# Reading a minibinder's interface with an HxlR-family transcriptional regulator

Target sequence: MQSAAGPGVLADCPTRLAVDIISDKWAVLVLFGLRDEPLRHGQIVDLVGGVSRKVLTQTLRRLQRYGLVERHAHAPRQVEYGLTELGRTLVEPIEVLTDWAREHGAAVAAFQESAGT

Starting minibinder, 94 residues: SSELYEALKALARAYKEYVEKNGVDEKLRDAFYWVAGEMLKELAEEGLSAEEARELVKLFVATGMSEDDFYDMLDYYGMDEEIDALIDLFKEAQ

Here is the predicted structure of the unmutated complex.
């Protein structure tokens, strides 16, 4: 019998990559925020809310390194960020997670309230 | 250099005065961002003191430059090492 969970199997698996991306809350929110059109950095700050310019810059640089976001720098006042073709493939998975939260969020909140007892 | 620093201040003052008298002309605004951005990048590479940076940023605010436009200019010229400090000064000057 071949063990499917051999030593270190999760270290190199696709699940670890997905976790590396979705465990950063700003990364997920930025990817989803860019779903309709490219945006300027300040527009992303406003859309996401609660993120500093510094943290957003760090997040965008990481997403660029993953090949999920591209920077369109045409002129000093024309710098925008948009999804790559690869980055766009993450919109539907994020929507699925959003739909789950919409449907089941009240149940989660109820458990969180009872945990305080 | 002190010459470049003084030249950029003079440029920013001249642009501010133009905008005050004539309003924003898109071509001149774009030219200002190209020239001022390039001069600022060169100054940062030479070494820009905290006091020099504060004075320049006050002038940029006085031209009517928005924080978003300032950020985009710094981003365009690849000034990632300077962005946080310069944006902090910009916020202070507003």

The target site combines basic side chains (Arg40, Arg53, Lys54, Arg61, Arg71) with a protruding stretch from Ala73 to Val79, which includes Pro76 and Arg77. The binder meets it mainly with helices 2 and 4. All structures and rankings here come from computation, and no affinity has been measured. Each trial mutates the best design so far, called the parent.

## Trial 1: D68E

What follows from lengthening an acidic side chain in binder helix 4?

Result: D68E ranks far lower. Asp68 forms a salt bridge with target Arg53, whereas the variant has no reliable placement. Since the charge is retained, the extra length may be responsible.

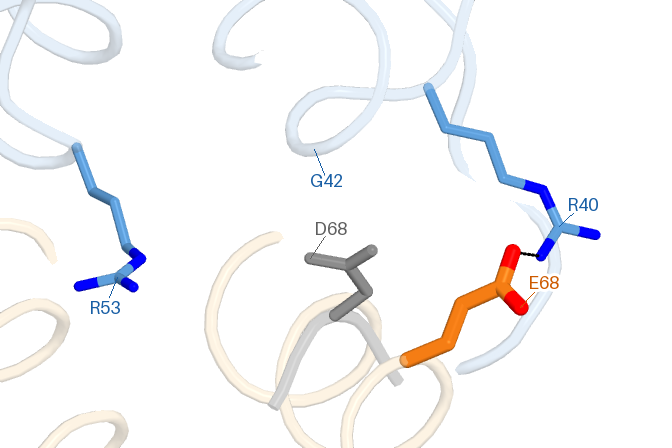
D68E near target Arg40, Gly42 and Arg53, with the old side chain gray, the new one orange and target residues blue. Dashes in these pictures mark polar contacts in a single prediction; the text follows the consensus of the predictions, so the two can differ.

## Trial 2: M73F

How does an aromatic ring fare in place of helix 4's methionine?

Result: M73F scores far below the parent. Met73 rests against target Pro76, and their backbones share a hydrogen bond. With phenylalanine the docking becomes uncertain, perhaps because a rigid ring cannot mould itself to the proline.

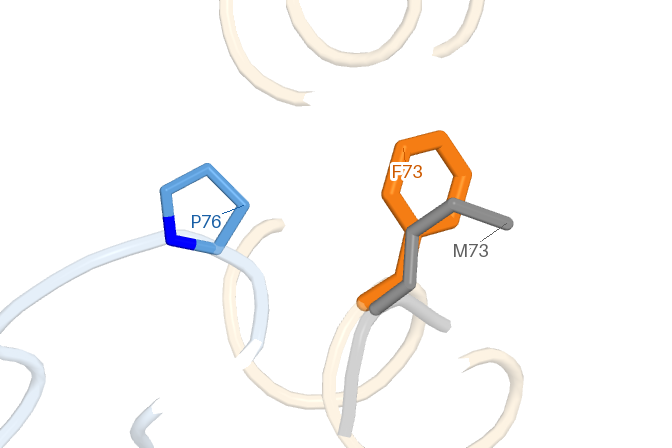
M73F beside target Pro76.

## Trial 3: D75Y

What happens when Asp75, in helix 4, becomes tyrosine?

Result: The design ranks much lower. Asp75 pairs with target Arg61 and Arg71 and hydrogen-bonds to Tyr81. Tyrosine removes the charge and adds bulk, and no dependable complex emerges.

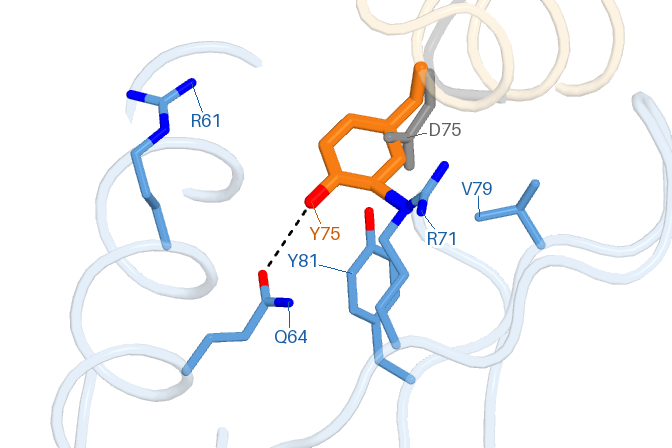
D75Y among target Arg61, Arg71, Val79 and Tyr81.

## Trial 4: Y33E

How does an acid compare with Tyr33 in helix 2?

Result: Y33E falls far below the parent. Tyr33 lies against target Pro76 and Arg77, while the variant lacks a trustworthy pose. The ring's broad surface probably matters more than a charge complementary to arginine.

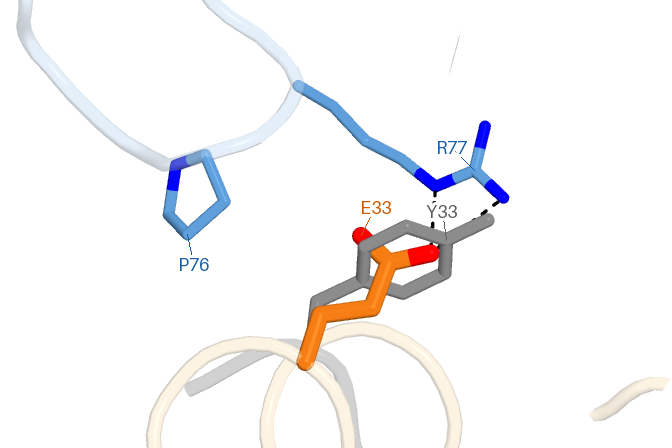
Y33E beside target Pro76 and Arg77.

## Trial 5: D72S

What is the effect of a small, neutral residue at helix 4's position 72?

Result: D72S ranks higher and becomes the parent. Asp72 forms a salt bridge with target Arg40. Serine hydrogen-bonds to that arginine and the Pro76 backbone, and contacts Arg77, suggesting a closer fit to the loop. Binder Asp68 switches from Arg53 to Arg40.

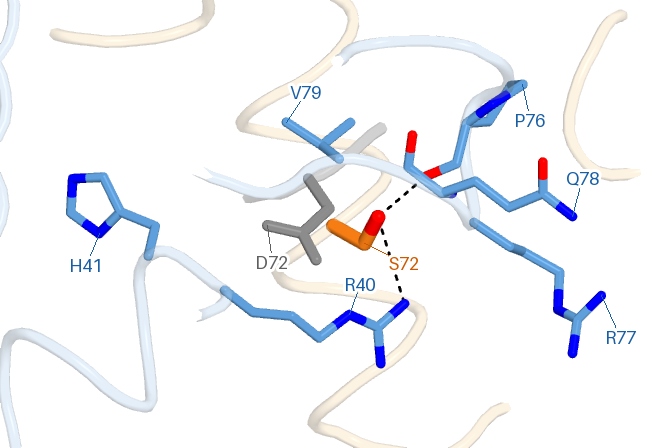
D72S with target Arg40, Pro76 and Arg77.

## Trial 6: I87Y

How does tyrosine compare with Ile87 in helix 5?

Result: The ranking is about level, so the parent stays. Both side chains lean on target Arg53, and the contacts exchanged elsewhere bring no net advantage.

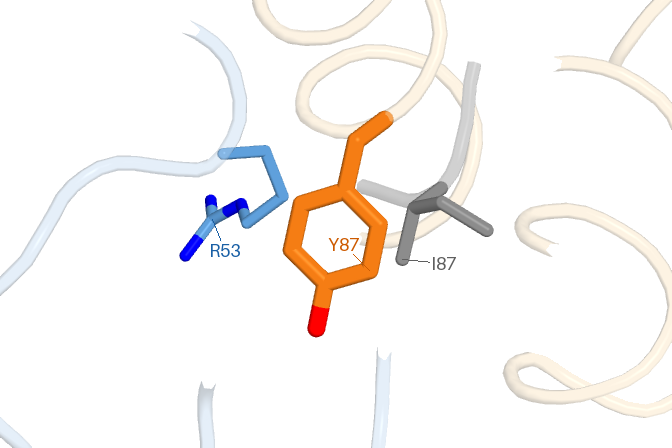
I87Y beside target Arg53.

## Trial 7: E81G

What happens when a binder loop glutamate loses its side chain?

Result: E81G scores about the same and is not kept. Glu81's salt bridge with target Lys54 disappears, and glycine makes no lasting contact. That bridge may be dispensable, or offset by changes such as binder Asp68 regaining Arg53.

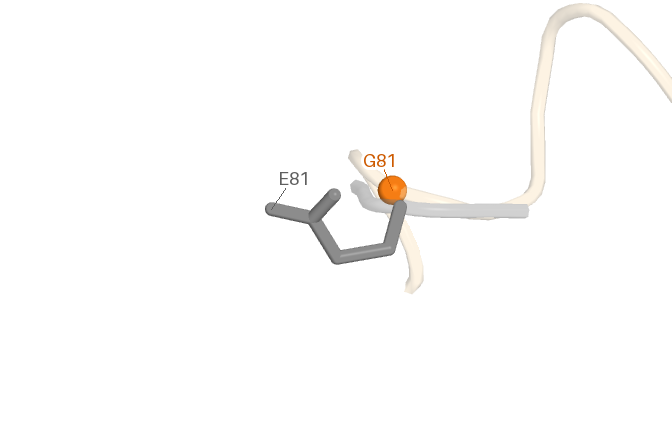
E81G, with the parent superimposed on the variant's pose and no target residue near enough to draw.

## Trial 8: W34F

How does a smaller aromatic fare at helix 2's position 34?

Result: The ranking barely moves, and Trp34 stays. Phenylalanine covers target Ala75 and Pro76 as tryptophan does, so one ring seems sufficient.

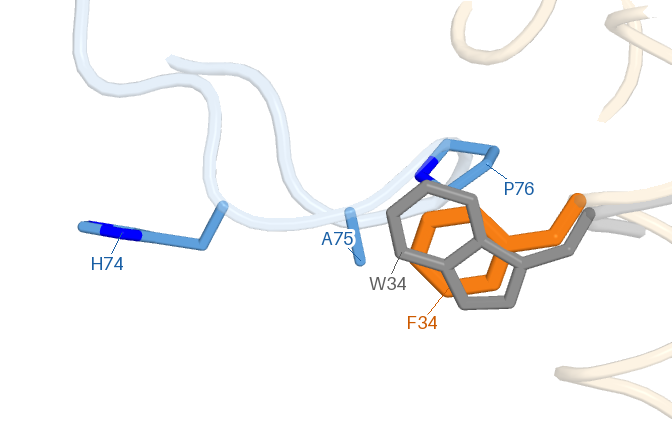
W34F near target His74, Ala75 and Pro76.

## Trial 9: M73V

What does a short, branched side chain do at position 73?

Result: M73V ranks lower. Valine keeps both the packing and the backbone hydrogen bond with target Pro76, but binder Tyr33 loses touch with that proline. Together with trial 2, this suggests that methionine's flexible length suits the space.

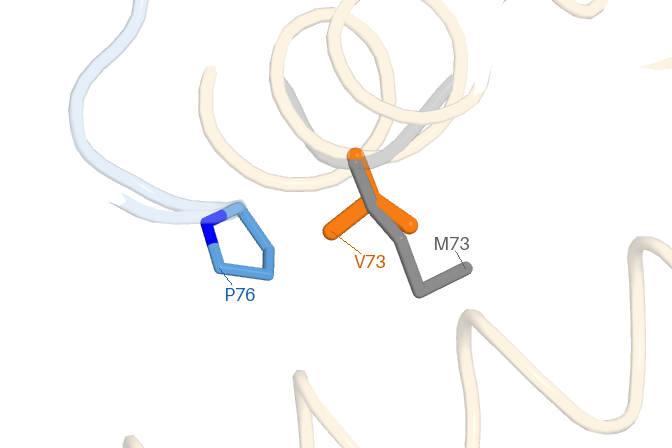
M73V beside target Pro76.

## Trial 10: R29Q + Y76M

What follows from glutamine in helix 2 combined with methionine in helix 4?

Result: The pair scores below the parent. Gln29 replaces a like-charge encounter with target Arg77 by a hydrogen bond. Met76 retains tyrosine's contacts with target Arg71, Ala73, Ala75, Pro76 and Val79, but binder Tyr77 leaves Pro76. Poorer packing is plausible, though neither mutation is tested alone.

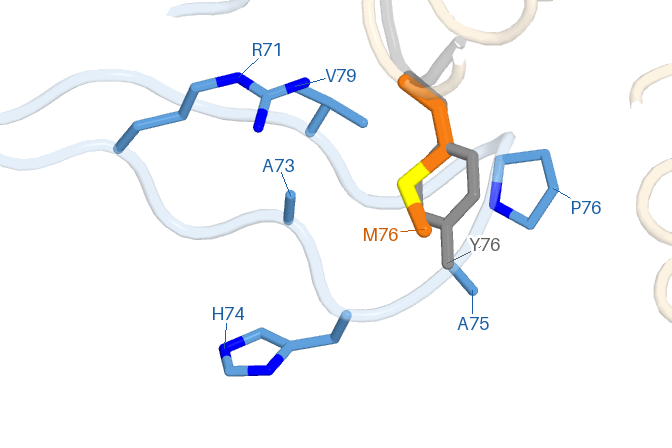
Y76M with target Arg71, Ala73, Ala75, Pro76 and Val79.

## Trial 11: D69N + G78E

What happens when helix 4 loses an acid and the following loop gains one?

Result: This pair ranks higher, and both mutations carry forward. Asn69 trades salt bridges with target Arg40 and Arg77 for a hydrogen bond to Arg40, still resting on Arg77. Glu78 pairs with target Arg61 and Arg71, where glycine has no stable contact. Either or both could account for the gain.

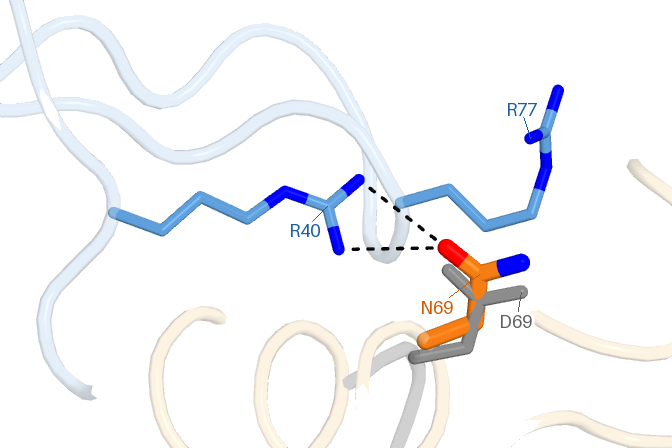
D69N beside target Arg40 and Arg77.

## Trial 12: W34Y

How does tyrosine compare with tryptophan at position 34?

Result: W34Y roughly ties with the parent, which is retained. The ring again covers target Ala75 and Pro76, and its hydroxyl offers no apparent benefit.

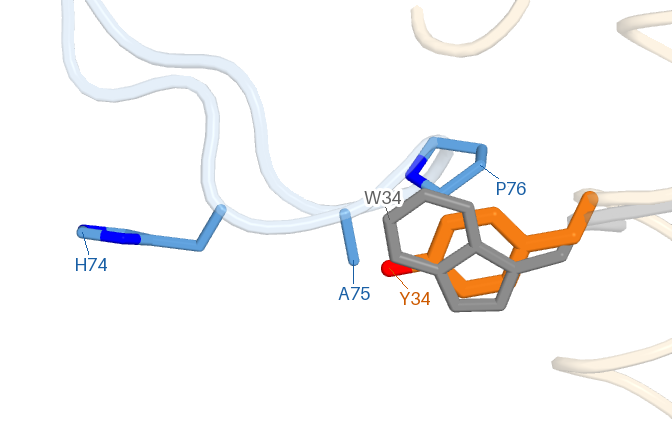
W34Y near target His74, Ala75 and Pro76.

## Trial 13: S72E

What does glutamate do at position 72?

Result: S72E ranks far lower. It makes a salt bridge with target Arg40 but gives up serine's contacts with the Pro76 backbone and Arg77. Binder Asn69 also loses Arg40 and Arg77. Both acids tried here trail serine, suggesting that compact fit outweighs charge pairing.

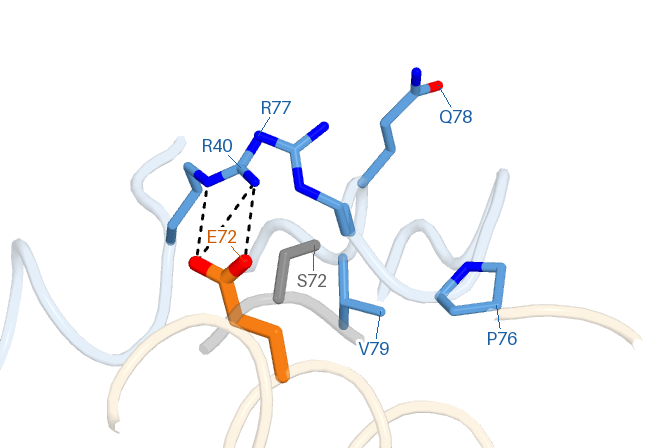
S72E with target Arg40, Pro76 and Arg77.

## Trial 14: D75N

What happens when Asp75 becomes its neutral amide?

Result: The variant scores far below the parent. Asparagine hydrogen-bonds to target Arg71 and Tyr81, but loses the Arg71 salt bridge and the packing against Val79 and Tyr81. With size nearly unchanged, the missing charge is the likely cause, consistent with trial 3.

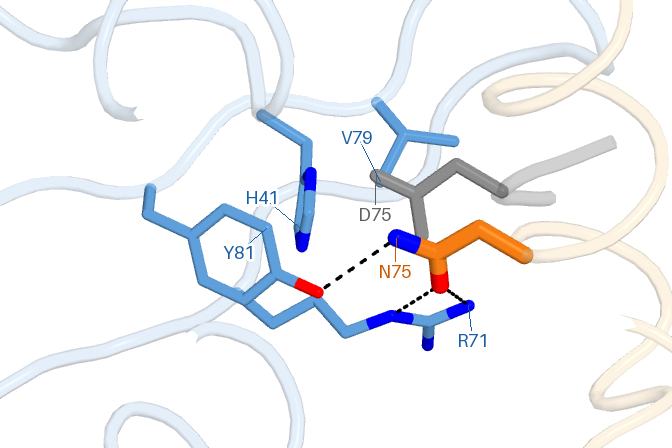
D75N among target His41, Arg71, Val79 and Tyr81.

## Trial 15: Y71N

How does a small amide fare in place of helix 4's Tyr71?

Result: Y71N ranks higher and is adopted. Tyrosine hydrogen-bonds to target His41 and presses against His41, Gly42 and Arg53. Asparagine sheds that packing and hydrogen-bonds to both His41 and Arg53. Binder Asp75 now reaches His41 and Asp68 pairs with Arg40, so reduced bulk may let the helix settle.

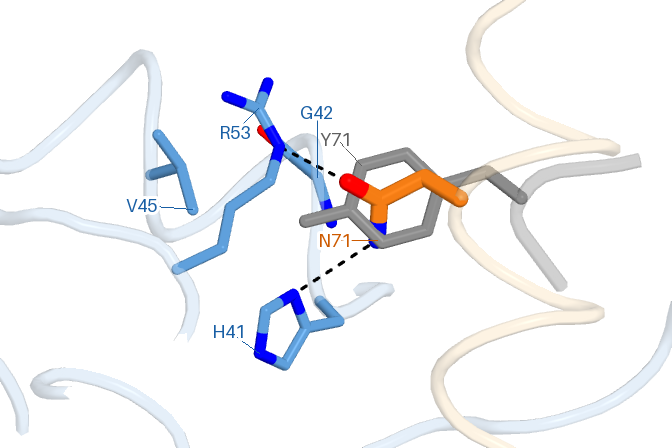
Y71N with target His41, Gly42 and Arg53.

## Trial 16: Y33H

How does histidine compare with tyrosine at position 33?

Result: Y33H ranks much lower and yields no credible docking. Like glutamate, this smaller polar residue probably cannot reproduce tyrosine's coverage of target Pro76 and Arg77.

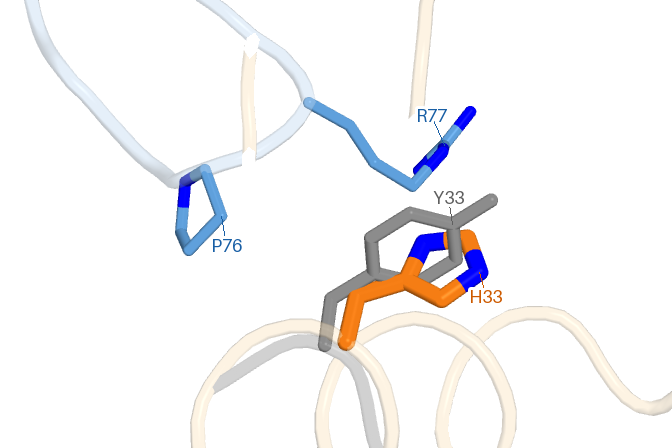
Y33H superimposed on the parent's pose, beside target Pro76 and Arg77.

## The final design and what the target wants

The best design carries D69N + Y71N + S72 in place of the original Asp72, together with G78E. It ranks far above the start, with a confidently predicted interface.

Final sequence: SSELYEALKALARAYKEYVEKNGVDEKLRDAFYWVAGEMLKELAEEGLSAEEARELVKLFVATGMSEDNFNSMLDYYEMDEEIDALIDLFKEAQ

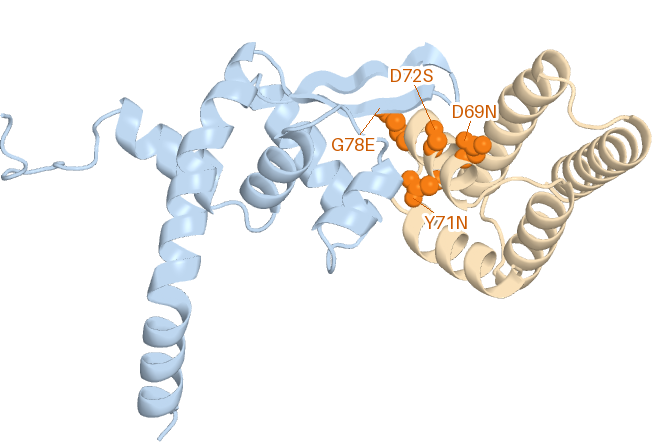
The final complex, with the target pale blue, the binder pale orange and side chains that differ from the start as orange spheres.

The predictions favor enclosing target Pro76 with binder Tyr33, Trp34, Met73, Tyr76 and Tyr77. Position 34 accepts all three aromatics tried, whereas 33 prefers tyrosine and 73 methionine.

They also favor aspartate at binder position 75, facing target Arg71 and Tyr81, and aspartate over glutamate at 68. Compact, neutral polar residues suit 71, facing His41 and Arg53, and 72, facing the Pro76 backbone. Asn69 and Glu78 are supported only as a pair, and Glu78's salt bridges do not persist in the final model. Positions 81 and 87 tolerate the substitutions tried.

The changes to avoid, by these predictions, are small polar residues at 33, a ring or short branch at 73, loss of charge at 75 and acids at 72. Although this site is rich in arginine, an added salt bridge does not guarantee a higher rank.